# Tuning an antibody Fv against a bacterial DUF1844 protein

The target is a bacterial DUF1844 domain-containing protein, possibly just one domain of it. The site is a largely helical surface bordered by loops.

Target sequence: MTDQPTTIDFSTFIFSLGSSALIYLGATPNPQTQKMEKNLDAARQNIEILDLLKEKTKGNLTEDEQKLMDNLLHSLRMNYVEAKNKEETKK

Starting Fv: VH: EVQLVQSGAEVKKPGESLKISCKGSGYDFTFYSDGWVRQMPGKGLEWMGIIIPEFGFIRYSPSFQGQVTISADKSITTAYLQWSSLKASDTAMYYCARGFLISAMEYWGQGTLVTVSS VL: DIVMTQTPLSSPVTLGQPASISCRSSQSLLFFDGRNYLSWLQQRPGQPPRLLIYDASIRASGVPDRFSGSGAGTDFTLKISRVEAEDVGVYYCMQNAQFPFTFGGGTKVEIK

Modelled complex:
Amino acid sequence: MTDQPTTIDFSTFIFSLGSSALIYLGATPNPQTQKMEKNLDAARQNIEILDLLKEKTKGNLTEDEQKLMDNLLHSLRMNYVEAKNKEETKK
Amino acid sequence: EVQLVQSGAEVKKPGESLKISCKGSGYDFTFYSDGWVRQMPGKGLEWMGIIIPEFGFIRYSPSFQGQVTISADKSITTAYLQWSSLKASDTAMYYCARGFLISAMEYWGQGTLVTVSS
Amino acid sequence: DIVMTQTPLSSPVTLGQPASISCRSSQSLLFFDGRNYLSWLQQRPGQPPRLLIYDASIRASGVPDRFSGSGAGTDFTLKISRVEAEDVGVYYCMQNAQFPFTFGGGTKVEIK
């Protein structure tokens, strides 16, 4: 069996992490199951992974990659705060 | 009902500019990408590029980099494809399609036929 | 760029009989999340493309269960268990594992 290496674009990689985080935040249903799979602990973990990646790649991203990372993290953090506020409101 | 509605057919001459549109309705497209696909007469599908407006992200196919501009107006859920100077070889059907971020293109517009002839 | 190769180019099929379409990618479409980033599209004559299958094997909403997708890595198959008249058209595979996204050349399904 010939095993071809997968070439992973950095933008594709962080979009995959961001996609998972958005699903866990309840921002959209899971496209595969068509069901809401809200899990704020998992969402927080994915956001922390993206934060770690931002720190470890500091100085090594293209301008477009840096803008994407910053915009993605900003959106995820805002959605996390909103989701936490909704949990508190239900009390 | 979810719909992507594209602007109407265009007949143009070489060297003219053109901007076509794709408006989404009936769904929350906040985290959806808008991709553009060319189909030349009698030919297959060609991916031109993608915009994800929420994240300010644009990526072009190398074959179309510098040939077209992809843009969007989030406030009216509309994406655009534009040429500054059309060529006869730009004659084709152009589709917009949308998916969650970089996922599969779930929704498709009806297409915009662009005809460029001298 | 990932090259997507479809076979056959044309698939004439008797109504009610199965059809099978192959798609091969030049690189693995298996992502680190365990998903294969391969879609199948249907384009009926004179119509825009329509999503049939995503993530190699998951049917899109409203797609009849006579359509099924299988495969992993570099080799994928779309099957129509019993071809109906409305299934006439061109079928495309598409990868969204890396930019630029790319399509296969298409397979025309027609009734003989």

Numbering runs sequentially along each chain, without an antibody scheme. Antibody residues are marked heavy or light, and unmarked residues belong to the target. The structures are predictions, and every binding outcome is inferred from them rather than measured.

Initially, the heavy chain's CDR loops cover a hydrophobic patch around F15 and L22, while the light chain reaches T12, S16 and the Q32 loop. Each trial is compared with the parent sequence, meaning the best design so far.

## Trial 1: heavy F55R, light Y54N and D55K

Together these swaps are predicted to diminish binding. In the parent, heavy F55 rests against F15 and L72, while light Y54 and D55 hydrogen-bond to the Q32 loop. The variant has no reliable pose, but two aromatics are lost and a charge is reversed, so either patch could be responsible.

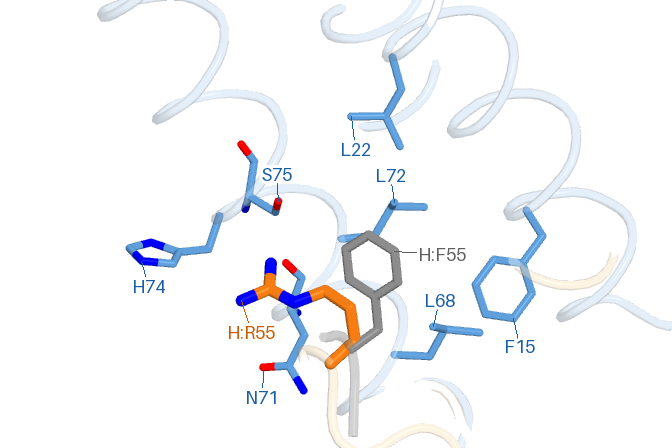
Heavy F55R overlaid on the parent pose near F15, N71 and L72, with the old side chain gray, the new one orange and target residues blue. In every panel, a dashed line is a polar contact in that particular model; the text goes by what most predictions agree on, which may be fewer bonds.

## Trial 2: heavy I52V

This CDR-H2 swap is predicted to improve binding and joins the parent sequence. Valine, one carbon smaller, still touches F15. Elsewhere, heavy F100 loses its packing against P31, as does light Y54 against Q32, so the contacts don't explain the gain.

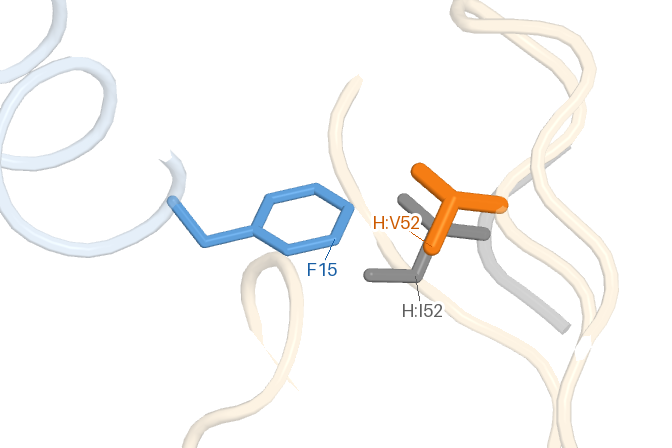
Heavy I52V beside F15.

## Trial 3: heavy G56N and L101T, light A97L

This variant is predicted to bind far more weakly. Heavy L101 in CDR-H3 normally lies against F15 and S19, heavy G56 grazes K67 and N71, and light A97 skims T12. Altered packing or crowding is plausible, but the new contacts are uncertain.

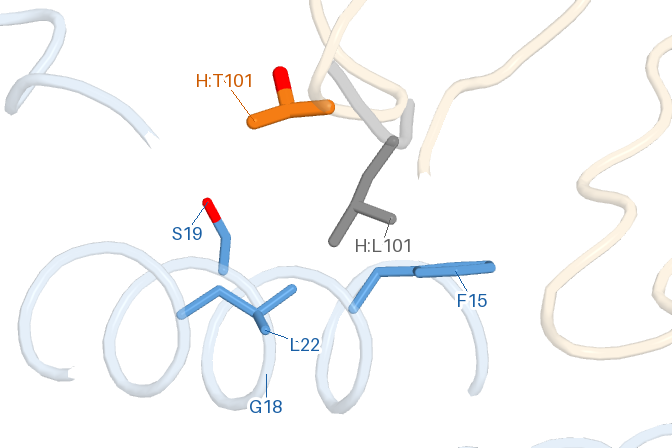
Heavy L101T overlaid on the parent pose near F15 and S19.

## Trial 4: heavy V52I and L101F

The pair is predicted to impair binding severely. Both positions touch F15 in the parent and both grow, which may overfill that space. No dependable pose is available to confirm this.

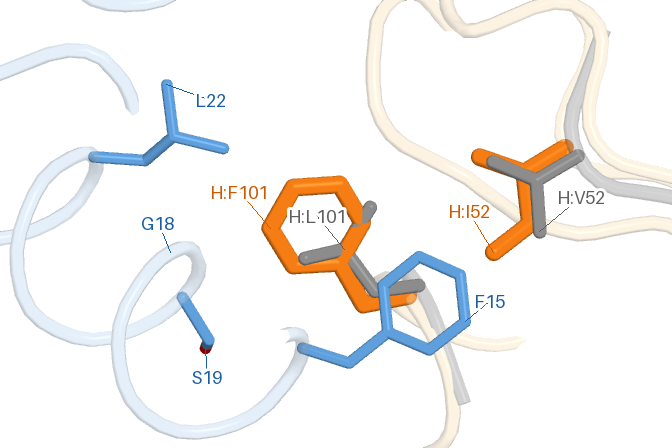
Heavy L101F and V52I with F15, S19 and L22.

## Trial 5: heavy I102T, light F32I and R35Y

These swaps are predicted to diminish binding sharply. In the parent, heavy I102 meets T12 and F15, light F32 meets F13, and light R35 meets Q32. Threonine may cover F15 less well, though the variant cannot be placed reliably and no swap is isolated.

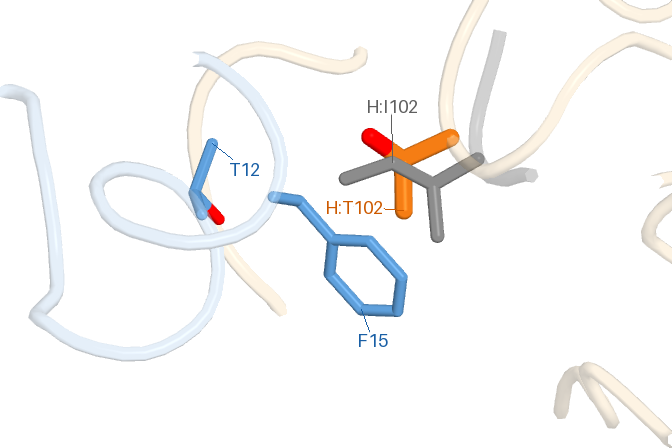
Heavy I102T beside T12 and F15.

## Trial 6: heavy L101T

Alone, this swap is predicted to impair binding greatly, enough to account for trial 3. No clear pose emerges. This parent seems to depend on leucine's packing against F15 and S19, which the shorter, more polar threonine may not replace.

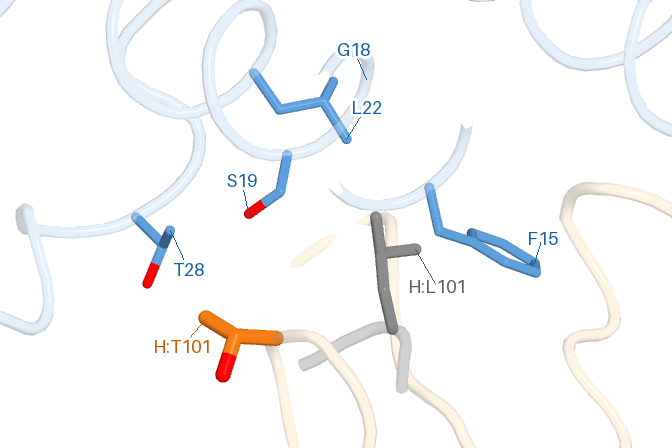
Heavy L101T overlaid on the parent pose near F15, S19 and T28.

## Trial 7: heavy D28T, V52I and L101F

The combination is predicted to bind much more weakly. It repeats trial 4 with an added CDR-H1 swap at heavy D28, which has no stable target contact. The pose is again unresolved, and crowding near F15 remains a possible cause.

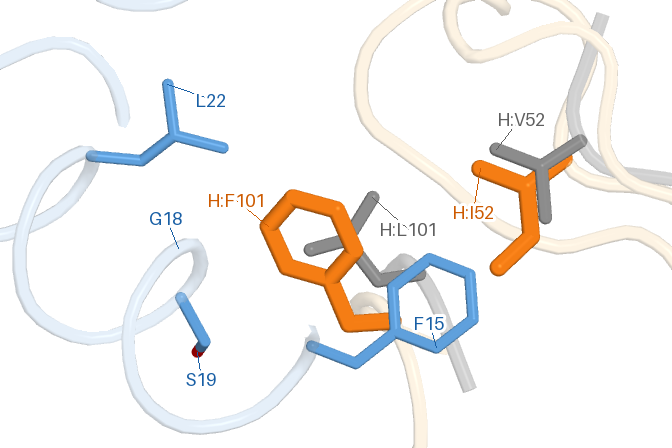
Heavy L101F and V52I near F15, G18 and S19.

## Trial 8: heavy F31I and I102V

These swaps are predicted to diminish binding substantially. Heavy F31 ordinarily covers L22 and A27, and heavy I102 covers T12 and F15. Both replacements are hydrophobic but smaller, suggesting that reach and shape matter, although their contacts cannot be assigned.

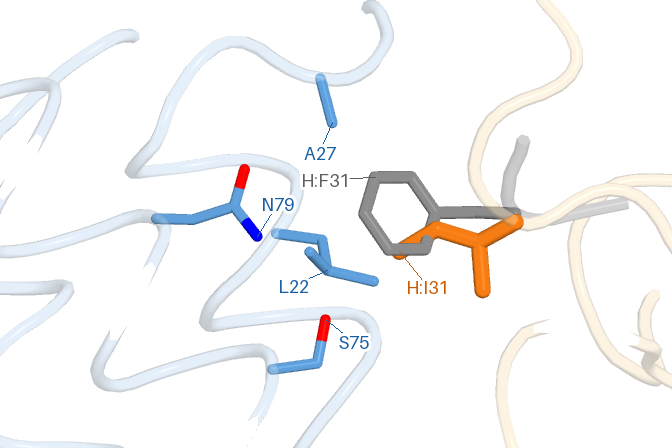
Heavy F31I overlaid on the parent pose near L22 and A27.

## Trial 9: heavy Y27T and V52M

This pair is predicted to impair binding badly, leaving no trustworthy pose. Methionine may be too long for valine's spot against F15. Heavy Y27 only brushes T28, but its ring could help support CDR-H1.

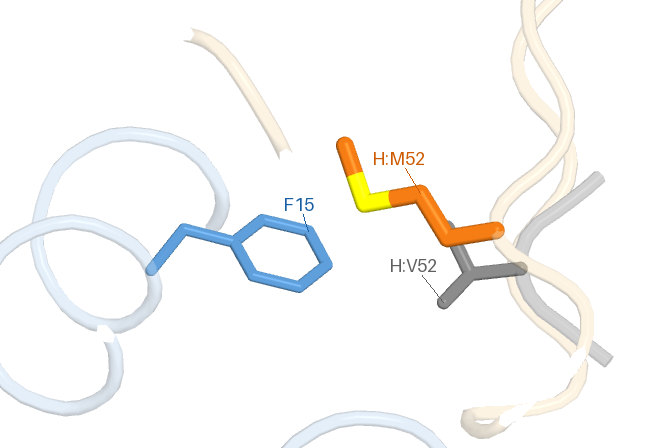
Heavy V52M beside F15.

## Trial 10: heavy E54I, light R35Y

These swaps are predicted to boost binding, and both carry forward. Heavy I54 grazes S75 as glutamate did, light Y35 takes over arginine's packing against Q32, and heavy F55 loses its S75 contact. Uncharged side chains may suit these edges better, but the contacts offer no clear explanation.

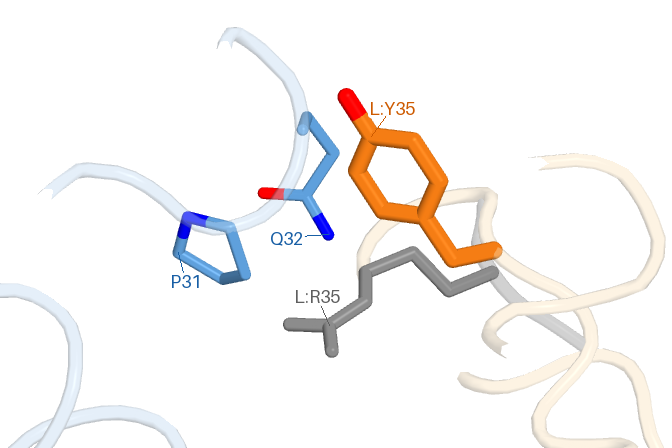
Light R35Y beside P31 and Q32.

## Trial 11: heavy G56D, G99M and L101T

This variant is predicted to bind more tightly and becomes the parent sequence. Heavy T101 trades leucine's packing for a hydrogen bond to S19, a natural partner for its hydroxyl. Heavy D56 hydrogen-bonds through its backbone to N71, which glycine only grazed. Heavy position 99 has no stable target contact before or after.

CDR-H2 also resettles. Heavy I54 and F55 gain contact with L22, and the heavy I54 backbone bonds to S75. Heavy F55 loses packing against L68 and N71, and heavy F57 leaves S11. Given trial 6, threonine's value apparently depends on its accompanying swaps, those from trial 10, or both.

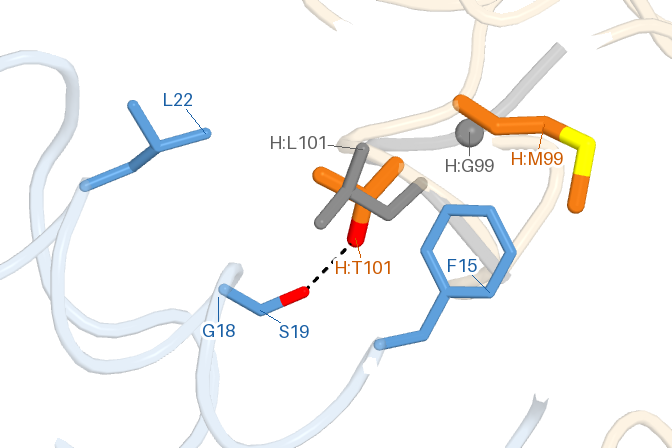
Heavy L101T and G99M with F15, S19 and L22.

## Trial 12: heavy F31Y, I102S and S103G

Together these are predicted to diminish binding steeply, and the pose is uncertain. Tyrosine adds a hydroxyl to the ring beside L22 and A27, while serine removes hydrophobic bulk from T12 and F15. Heavy S103 has no steady target partner, but glycine could loosen CDR-H3.

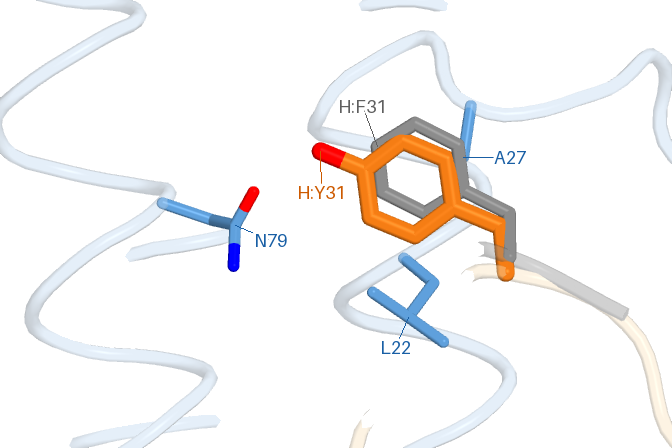
Heavy F31Y overlaid on the parent pose near L22, A27 and N79.

## Trial 13: light F31I

This CDR-L1 swap is predicted to impair binding. Phenylalanine lies across T12 and S16, whereas isoleucine holds no lasting contact. Light Y54 also loses its P31 packing and light D55 its Q32 hydrogen bond, suggesting that the broad ring helps seat the light chain.

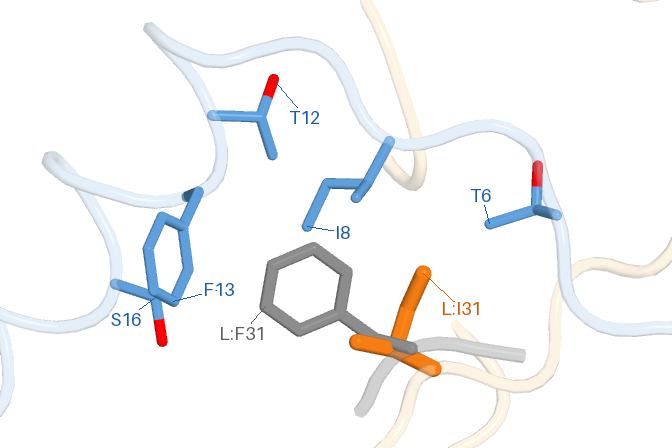
Light F31I near T12, F13 and S16.

## Trial 14: heavy I102S, light F32L

With these swaps, the Fv is predicted to bind far more weakly. In the parent, heavy I102 touches T12 and F15, and light F32 now touches I8. Reduced hydrophobic coverage at either spot could explain the result, but there is no reliable pose to inspect.

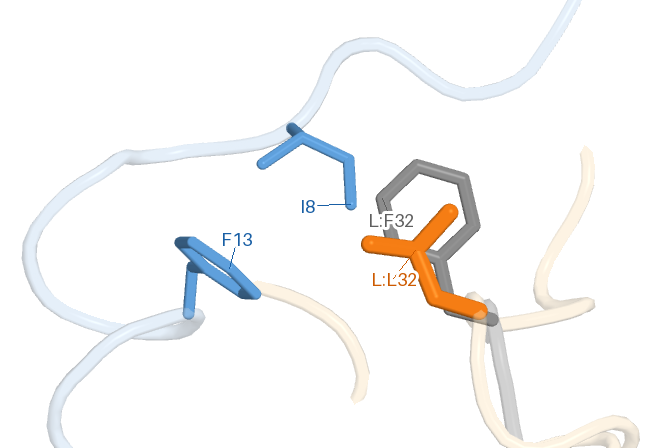
Light F32L near I8 and F13.

## Trial 15: heavy F57N and F100R, light Y35R

This set is predicted to impair binding severely. It removes rings that meet F15 and L68 (heavy F57), S19, L22, I23 and T28 (heavy F100), and Q32 (light Y35). The new contacts are unresolved, but polar or charged groups probably suit the hydrophobic parts of that surface poorly.

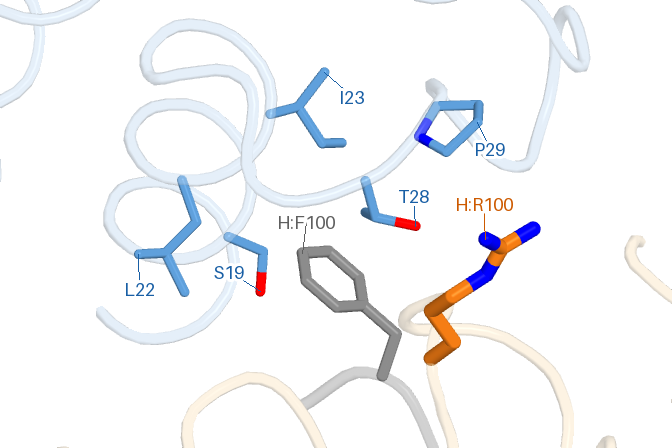
Heavy F100R overlaid on the parent pose near S19, L22, I23 and T28.

## Trial 16: heavy F31Y and I102S

The variant is predicted to bind much more weakly, so trial 12's drop does not require heavy S103G. Heavy Y31 keeps L22 and A27 and adds a hydrogen bond to N79, while heavy T101 gains contact with F15. Heavy S102 still touches F15 but loses T12. The missing isoleucine bulk may outweigh the additions, though neither swap is tested alone.

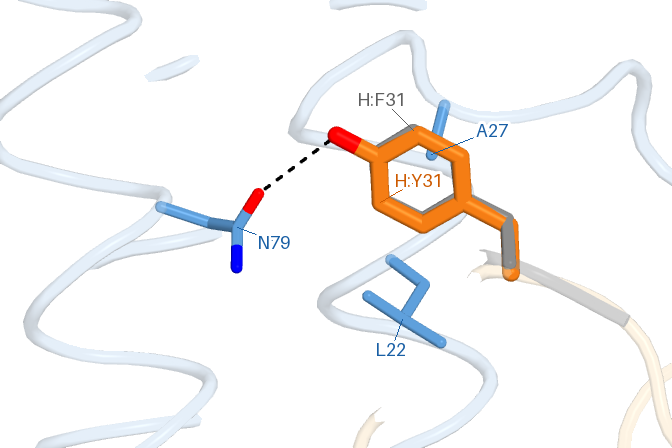
Heavy F31Y beside L22, A27 and N79.

## The resulting design

The best design comes from trial 11 and carries heavy I52V, E54I, G56D, G99M and L101T, plus light R35Y. It is predicted to bind far more tightly than the starting Fv, with moderate confidence in the modelled interface.

Final Fv: VH: EVQLVQSGAEVKKPGESLKISCKGSGYDFTFYSDGWVRQMPGKGLEWMGIIVPIFDFIRYSPSFQGQVTISADKSITTAYLQWSSLKASDTAMYYCARMFTISAMEYWGQGTLVTVSS VL: DIVMTQTPLSSPVTLGQPASISCRSSQSLLFFDGYNYLSWLQQRPGQPPRLLIYDASIRASGVPDRFSGSGAGTDFTLKISRVEAEDVGVYYCMQNAQFPFTFGGGTKVEIK

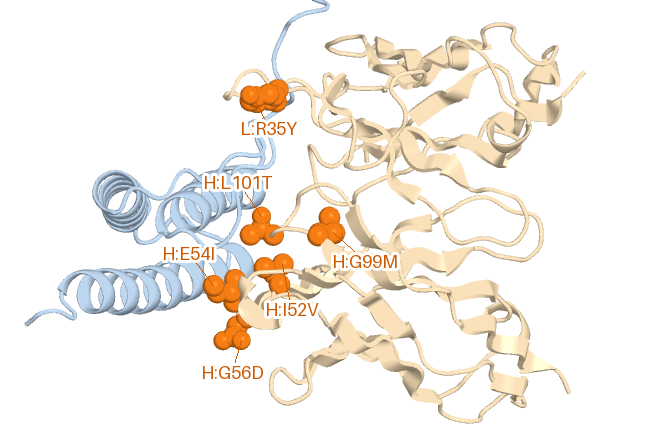
The final complex, with the target pale blue, the Fv pale orange and side chains changed from the start as orange spheres.

## What this target wants

The predictions favor hydrophobic coverage of the F15 to L22 helix, with aromatics at heavy 31, 55, 57 and 100, compact valine at heavy 52 and isoleucine at heavy 102. Evidence for the rings and heavy I102 comes from contacts and combined swaps. Heavy T101 offers S19 a hydrogen bond, but is favored only in the design that also has heavy I54, D56 and M99 and light Y35.

On the other chain, they favor light F31 against T12 and S16, with light Y35, Y54 and D55 supplying packing and hydrogen bonds to the Q32 loop.

They argue against trading interface rings for charged groups, shrinking heavy I102, or enlarging heavy 52 and 101 together. An added hydrogen bond should not be expected to repay lost packing automatically.